Scientist: A loop on this target, a response regulator transcription factor from Microbacterium, presents an aspartate that the starting antibody grips with its backbone.

The target sequence: MGASSPMIAVVIDDDAAERSSVIEVLARAGLAVHSVSPATAVESVRRYSPVVTVLSIDIPDIPDTDGFEIARRIRAESATYLVVLSTRSAQSDVILGYQSGADCYMTKPLRPLELRARVEAMLRRARRS

The starting Fv: VH: QVQLQESGPGLVAPSQSLSITCTVSGFSLTSYGVNWVRQPPGKGLEWLGMIYYDGDTAYNSALKSRLSISKDNSKSQVFLKMNSLHTDDTARYYCARGRKMSLAYWGQGTTVTVSS VL: DIVLTQSPASLSASVGETVTITCRASGNIVNTLAWYQQKQGKSPQLLVYYATKLADGVPSRFSGSGSGTQYSLKINSLQPDDFGSYYCQHYLRGPFTFGGGTKLEIK

Backbone model:
């Protein structure tokens, strides 16, 4: 449970079960969670200034853009701890994820305990500074 | 069917502003971004900029001080404005819709001549 | 800004030949590369995206390859309809620049 002003997380994931698992992990880490659509992803990160953003790049509702471009747009404006979730496990996709600004690239299916460990480690470092 | 159609002034004097309208059909501007590309006579393609589905823009670095891209989602129109025209801005101007950032659909283009 | 350098600038070939056009990026673009064909007097048309994937309706005699900073478009068994200009474009991060183009002329 966070202090009197909890830090914010943003989640962009259109798979309902996966989204629920991500929200659970982030809430248990003490973050105030905003789940948003891909259509408002970039504006939401701009608005909320989250310490953590979880982005699924498998976003079928916006056929023109891919999730890597959303990641690049987020990184251009934000230092958020960016976790990319993806069904894409090829080495070139993983490299593209990091070059698009991800701090962490996790292949699906989601491993909630791994996500929790990574987020909590990041939060420990953030609180020390 | 996806269609894009450019409409521009044809002839414009130097130092004036260029305005081109891209009218689209077969898709929604709330779901797709639109890119602007130009081609001077006998030369290659030059990316000018784009407007994303959510209204954010990106511009060619060398031209961004002179460019403005906007849209009206309800009219299915995207607008390109370029200020302080030079004769080397003479080109065919295209709008194009992306698919996963690559430009899968193009308009026929409109020629703009900058001459006194 | 990422700069794309195409070579050759022009190329002459006969029907039935196989040709290769190259595109070199000034930095790693991680396969975020498209190839376009432009026939005389027409709008460009997408051939290849993500470096290797053929756009819908593109004949299989076209193929894209490469990784990192080096990419190629290969056209097997040239047809009369294949002459024109070819451009690469990257889309890793803006600006989304084009290569200088390659004119493919038939002998």
């Amino acid at each position: 449970m966070g202090a009197s002003s909890p830090m914010i997380a943003v989640v962009i994931d259109d798979d309902a079960a996966e989204r629920s698992s991500v929200i659970e992990v982030l809430a248990r880490a003490g973050l105030a969670v905003h789940s948003v659509s891909p259509a408002t992803a970039v504006e939401s990160v701009r608005r909320y200034s989250p310490v953590v953003t979880v982005l699924s790049i498998d976003i079928p509702d916006i056929p023109d853009t891919d999730g890597f471009e959303i990641a690049r747009r987020i990184r251009a404006e934000s230092a958020t701890y960016l976790v990319v979730l993806s069904t894409r496990s090829a080495q070139s996709d993983v490299i593209l994820g990091y070059q698009s600004g991800a701090d962490c690239y996790m292949t699906k299916p989601l491993r909630p305990l791994e996500l929790r460990a990574r987020v909590e480690a990041m939060l420990r470092r953030a609180r020390r500074s | 069917q996806v269609q894009l159609q450019e409409s521009g002034p044809g002839l414009v004097a130097p130092s004036q502003s260029l305005s081109i309208t891209c009218t689209v059909s077969g898709f929604s501007l709330t779901s797709y971004g639109v890119n602007w590309v130009r081609q001077p006579p006998g030369k290659g393609l030059e990316w000018l900029g784009m407007i994303y589905y959510d209204g954010d823009t990106a511009y060619n670095s060398a031209l961004k001080s002179r460019l403005s891209i906007s849209k009206d989602n309800s009219k299915s129109q995207v607008f390109l404005k370029m200020n302080s025209l030079h004769t080397d801005d003479t080109a065919r101007y295209y709008c194009a819709r992306g698919r996963k950032m690559s430009l899968a659909y193009w308009g026929q283009g409109t020629t703009v001549t900058v001459s006194s | 800004d990422i700069v794309l350098t195409q070579s050759p600038a022009s190329l002459s070939a006969s029907v039935g030949e196989t040709v290769t056009i190259t595109c070199r990026a000034s930095g790693n673009i991680v396969n975020t590369l498209a190839w376009y064909q432009q026939k005389q007097g027409k709008s460009p048309q997408l051939l290849v995206y993500y470096a290797t994937k053929l756009a819908d309706g593109v004949p299989s005699r076209f193929s894209g390859s490469g990784s990192g900073t080096q990419y190629s478009l290969k056209i097997n068994s040239l047809q009369p309809d294949d002459f024109g200009s070819y451009y690469c474009q990257h889309y890793l991060r803006g600006p989304f620049t084009f290569g200088g183009g390659t004119k493919l002329e038939i002998k």

Colleague: That is Asp64, near helices carrying Arg46, Glu69 and Arg73. Target residues go unprefixed, H: and L: mark the antibody's heavy and light chains, and numbering is sequential along each. Every structure and binding verdict here comes from computation, with nothing measured.

Scientist: What about histidine in place of H:Tyr52? That CDR-H2 tyrosine hydrogen-bonds to Glu69 and rests against it and Arg73.

Colleague: It is predicted to be harmful. Histidine keeps only the Arg73 contact, probably being too short to reach Glu69.

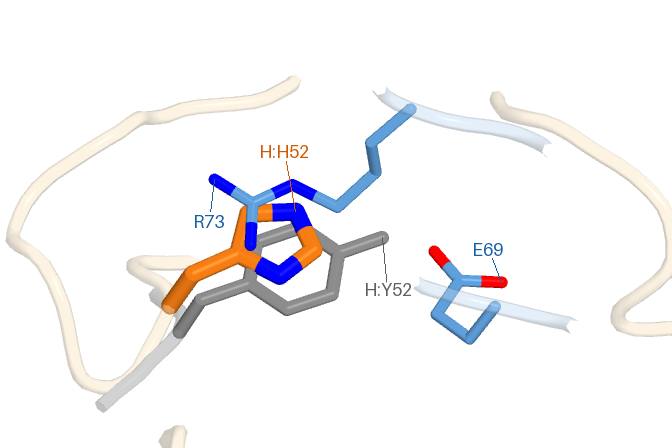
Histidine in place of H:Tyr52 near Glu69 and Arg73, with the old side chain gray, the new orange and target residues blue. Throughout, dashed lines are the polar contacts of just the one model drawn; the discussion ignores those that don't recur across predictions.

Scientist: And glutamate in place of H:Asp54, which forms a salt bridge from CDR-H2 to Arg73?

Colleague: Very harmful, the prediction says, with no reliable binding arrangement. The charge is unchanged, so the extra length may fit poorly.

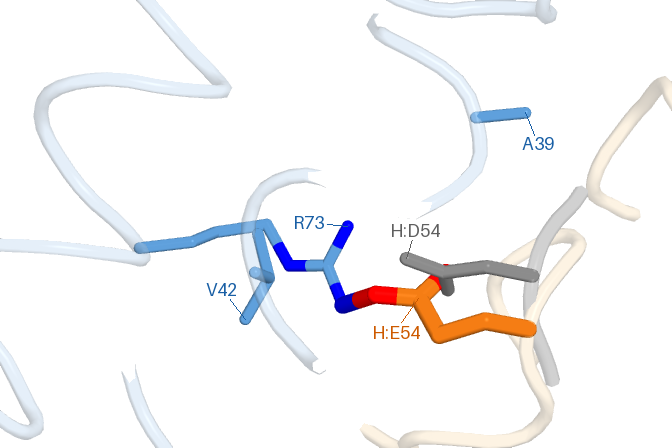
Glutamate in place of H:Asp54, with Ala39, Val42 and Arg73.

Scientist: Phenylalanine in place of H:Tyr52, keeping the ring that lies against Glu69 and Arg73?

Colleague: That is predicted to be very harmful, and the complex becomes uncertain. Losing the hydroxyl's bond to Glu69 may contribute, though histidine loses it too and suffers less.

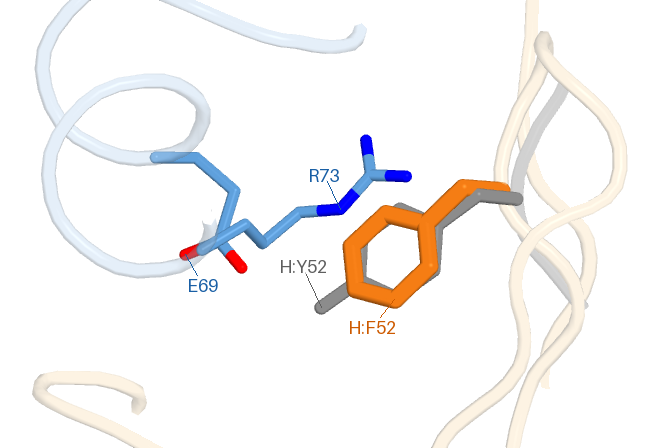
Phenylalanine in place of H:Tyr52, with Glu69 and Arg73.

Scientist: Take isoleucine in place of H:Arg99 in CDR-H3, with tyrosine in place of L:Phe96 in CDR-L3. The arginine grazes Pro63 and Asp64, the phenylalanine Glu69.

Colleague: The pair is predicted to be harmless, leaving things about level. The isoleucine's backbone bonds to Asp64 and the tyrosine to Glu69, but H:Met101 loses its backbone bond to Asp64. Gains and losses may cancel, and neither substitution is kept.

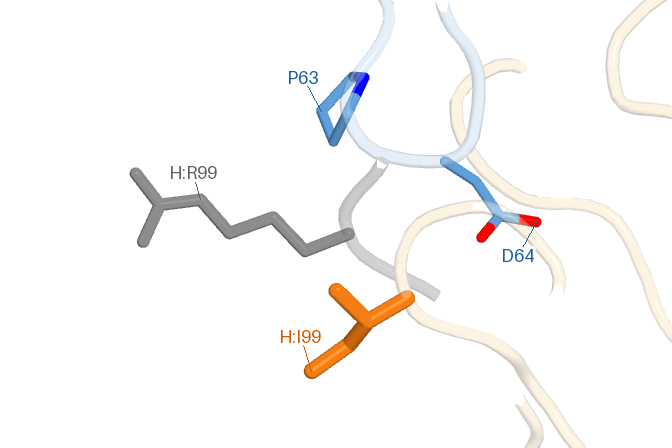
Isoleucine in place of H:Arg99, with Pro63 and Asp64.

Scientist: How about histidine in place of L:Tyr50, which brushes Leu96 from CDR-L2, and arginine in place of L:Tyr91, whose CDR-L3 backbone bonds to Arg72?

Colleague: Together they are predicted to be harmful. The histidine makes no lasting contact. The arginine pairs with Glu69, but H:Lys100 and H:Met101 lose their backbone bonds to Asp64, suggesting that CDR-H3 is disturbed.

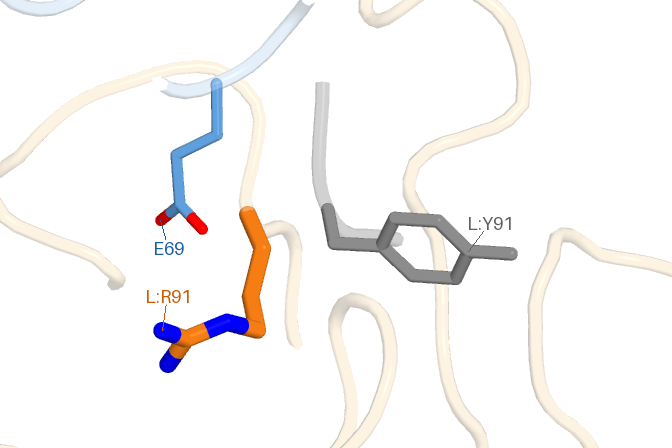
Arginine in place of L:Tyr91, with Glu69.

Scientist: Arginine in place of H:Gly98, a CDR-H3 residue that only skims Asp64?

Colleague: This is predicted to be helpful and becomes the best design so far. The arginine lies along Asp64, bonds to its backbone and forms a salt bridge with Glu69. H:Lys100 and H:Met101 give up their backbone bonds to Asp64, while H:Met101 settles against Thr65 and Asp66. A long, positive side chain seems to suit this acidic patch.

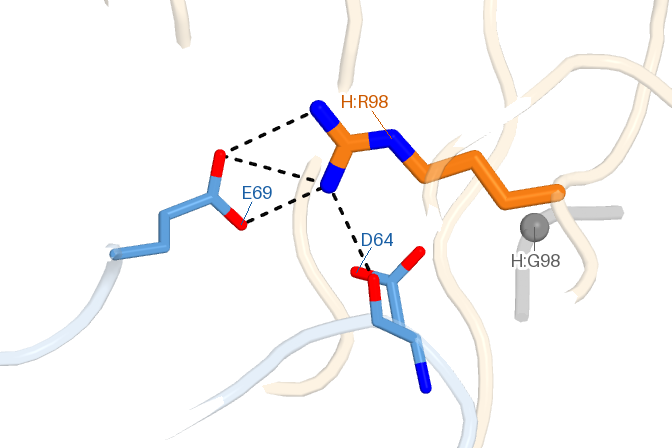
Arginine in place of H:Gly98, with Asp64 and Glu69.

Scientist: With H:Arg98 carried forward, H:Tyr52 leans on Glu69 and Arg73 without its hydrogen bond. What does leucine in place of H:Tyr52 do?

Colleague: It is predicted to be harmful. Despite some added contacts elsewhere, leucine touches only Arg73, perhaps lacking the breadth to span both residues.

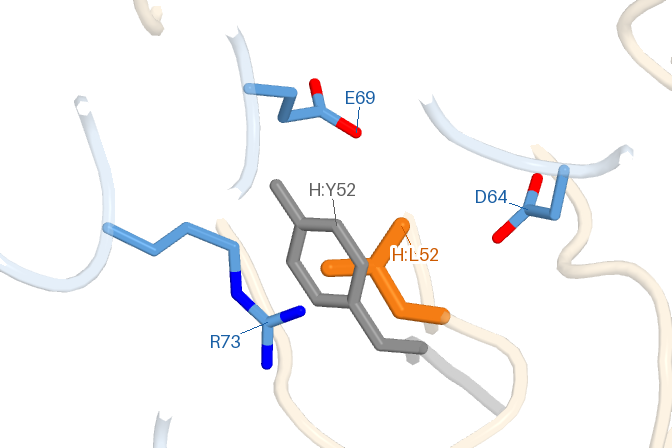
Leucine in place of H:Tyr52, with Asp64, Glu69 and Arg73.

Scientist: Could a polar side chain serve against Glu69 and Arg73, say glutamine in place of H:Tyr52?

Colleague: That variant is predicted to be very harmful. Glutamine also retains just Arg73, and the contacts don't explain why it fares worse than leucine.

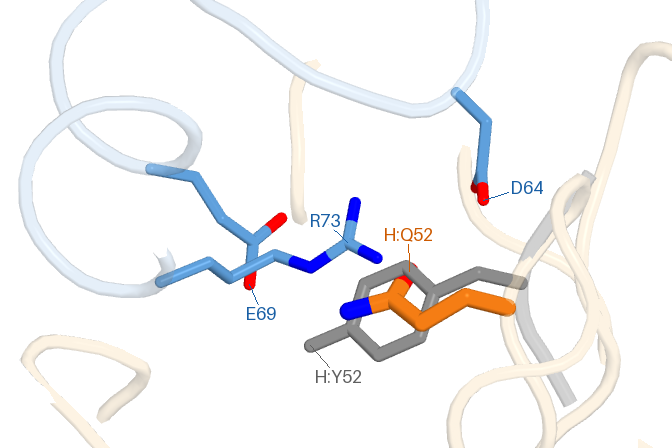
Glutamine in place of H:Tyr52, with Asp64, Glu69 and Arg73.

Scientist: Consider glycine in place of H:Ser31 and lysine in place of H:Tyr53. The CDR-H1 serine lightly touches Ile62, Pro63 and Asp64, and the CDR-H2 tyrosine sits against Ala39 and Thr65.

Colleague: The combination is predicted to be severely harmful, leaving no trustworthy complex. Glycine might loosen the loop, or lysine sacrifice ring packing near the positive Arg73; their effects can't be separated.

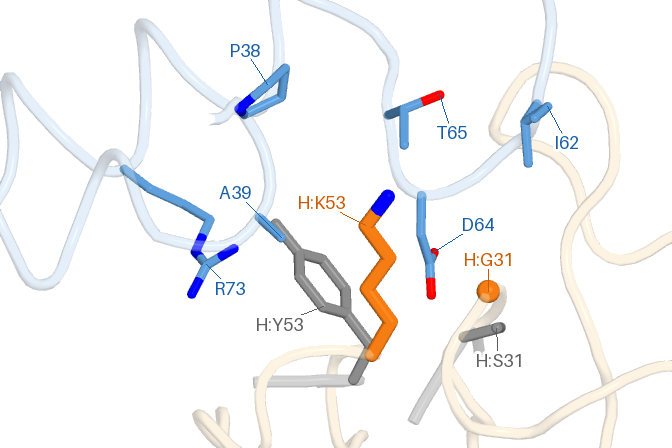
Lysine in place of H:Tyr53 and glycine in place of H:Ser31, with Pro38, Ala39, Ile62, Asp64, Thr65 and Arg73.

Scientist: Serine in place of H:Asp56? This CDR-H2 aspartate forms salt bridges with Arg46 and Arg73, but lies near the like-charged Glu77.

Colleague: Predicted to be very harmful, with no dependable placement on the target. Attraction to the arginines probably outweighs any repulsion from Glu77.

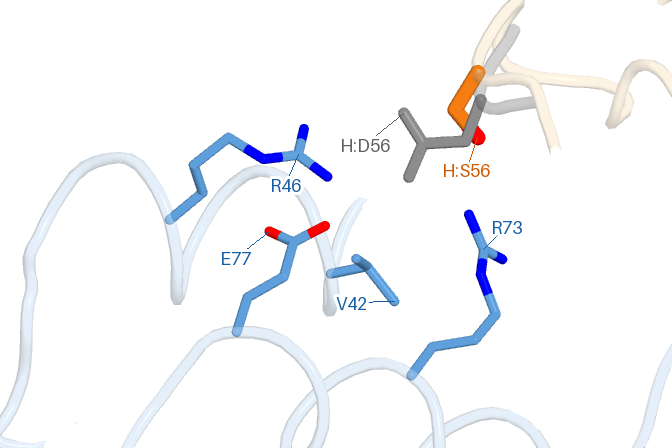
Serine in place of H:Asp56, overlaid on the earlier design's pose, with Val42, Arg46, Arg73 and Glu77.

Scientist: Then glutamate in place of H:Asp56, the partner of those arginines, plus threonine in place of H:Arg98, which engages Asp64 and Glu69?

Colleague: Jointly they are predicted to be very harmful. Glutamate keeps Arg46 but loses Arg73, and remains near Glu77. Threonine bonds to Asp64 but cannot pair with Glu69. Either lost salt bridge could be responsible.

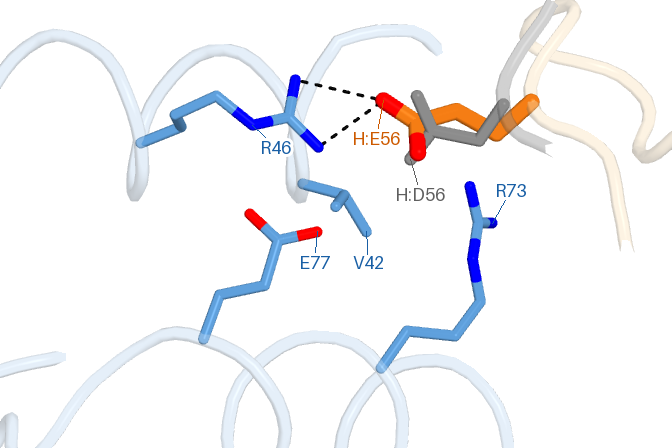
Glutamate in place of H:Asp56, with Val42, Arg46, Arg73 and Glu77.

Scientist: Does glutamate in place of H:Asp54, still paired with Arg73, behave differently with H:Arg98 present?

Colleague: It is again predicted to be harmful, though less severely. The salt bridge survives and H:Tyr53 gains a bond to the Ala39 backbone, so the contacts don't account for the decline.

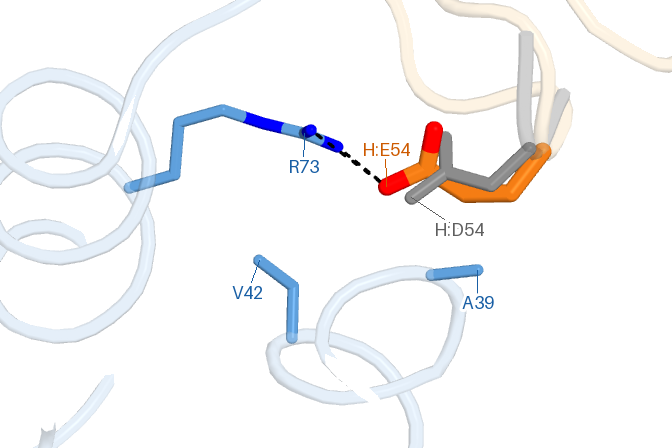
Glutamate in place of H:Asp54, with Ala39, Val42 and Arg73.

Scientist: What of leucine in place of H:Arg98, which holds Asp64 and Glu69, with tyrosine in place of L:Phe96, at the fringe of Glu69?

Colleague: This pairing is predicted to be very harmful, and no convincing complex emerges. Putting a hydrophobic side chain between acids is the likelier cause, though it isn't isolated.

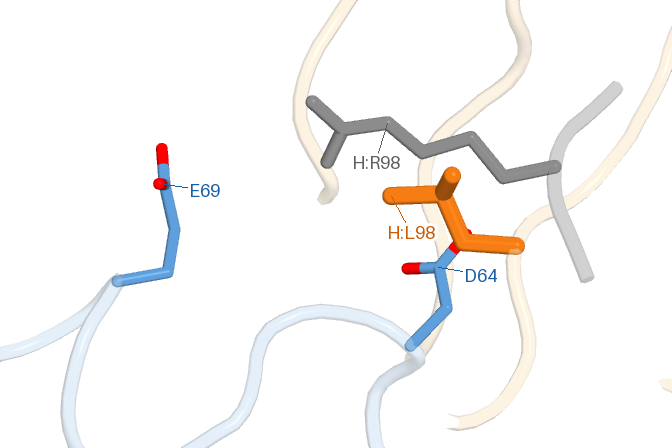
Leucine in place of H:Arg98, with Asp64 and Glu69.

Scientist: And alanine in place of H:Ser102, a CDR-H3 residue with no stable target contact, alongside tyrosine in place of L:Phe96, which just reaches Glu69?

Colleague: They are predicted to be helpful, and both carry forward in the best design so far. The tyrosine hydrogen-bonds to Glu69, H:Arg98 adds a salt bridge with Asp64, and the alanine stays clear of the target. The hydroxyl may help, or alanine may adjust the loop; neither earns sole credit.

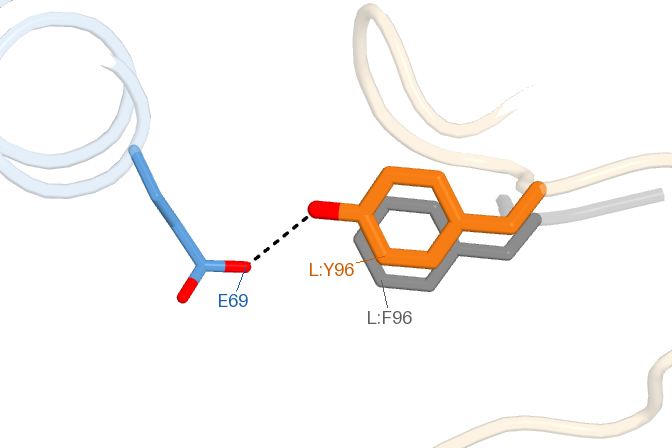
Tyrosine in place of L:Phe96, with Glu69.

Scientist: How about aspartate in place of H:Tyr32, which lies against Asp64 from CDR-H1, with leucine in place of H:Tyr52, over Glu69 and Arg73?

Colleague: That variant is predicted to be very harmful, with its position on the target unresolved. Leucine was already unfavorable alone, and the aspartate may add repulsion from Asp64.

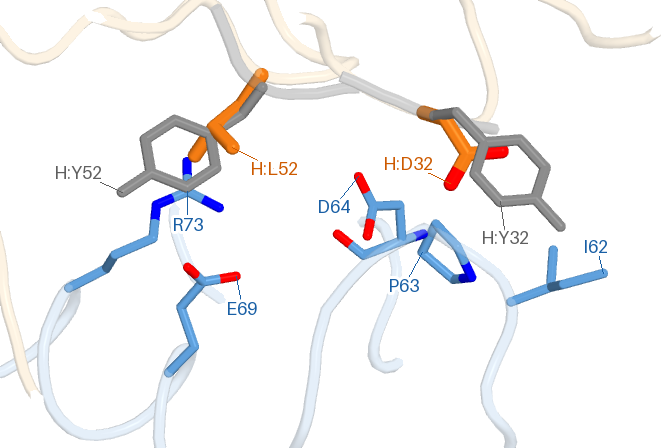
Leucine in place of H:Tyr52 and aspartate in place of H:Tyr32, overlaid on the earlier design's pose, with Ile62, Pro63, Asp64, Glu69 and Arg73.

Scientist: Which design comes out best overall?

Colleague: The one with H:Arg98, H:Ala102 and L:Tyr96. Its predicted binding is far better than the start's, with moderate confidence in the interface.

Its sequence: VH: QVQLQESGPGLVAPSQSLSITCTVSGFSLTSYGVNWVRQPPGKGLEWLGMIYYDGDTAYNSALKSRLSISKDNSKSQVFLKMNSLHTDDTARYYCARRRKMALAYWGQGTTVTVSS VL: DIVLTQSPASLSASVGETVTITCRASGNIVNTLAWYQQKQGKSPQLLVYYATKLADGVPSRFSGSGSGTQYSLKINSLQPDDFGSYYCQHYLRGPYTFGGGTKLEIK

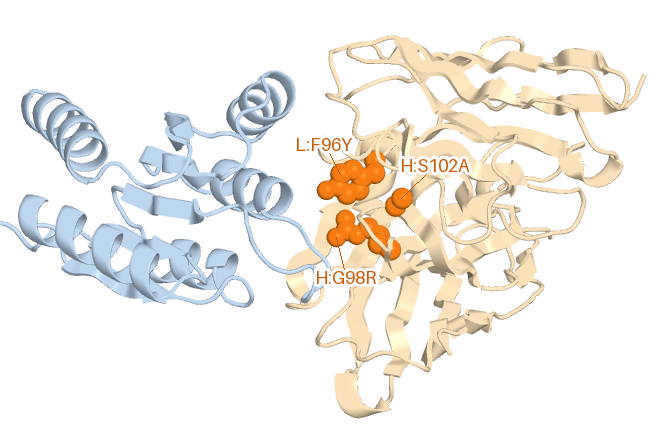
The final complex, target pale blue and antibody pale orange, with side chains changed from the start as orange spheres.

Scientist: So what does this target want from a binder?

Colleague: The predictions favor matching its charged patches. Asp64 and Glu69 suit the long, positive H:Arg98, supported by backbone bonds from H:Ser31 and H:Gly33 to Asp64, and perhaps the L:Tyr96 hydroxyl at Glu69. Arg73 suits short acids at H:Asp54 and H:Asp56, the latter also reaching Arg46. Between the patches, H:Tyr52 beats every replacement tried.

H:Tyr32, H:Tyr53 and H:Met101 cover the Asp64 loop, L:Val30 meets Ser92 and Leu96, and the L:Leu92 backbone holds Arg72, though none of these is varied alone. The predictions argue against replacing H:Tyr52, lengthening H:Asp54 or neutralizing H:Asp56, and, from paired substitutions only, against giving up H:Arg98 or placing an acid beside Asp64.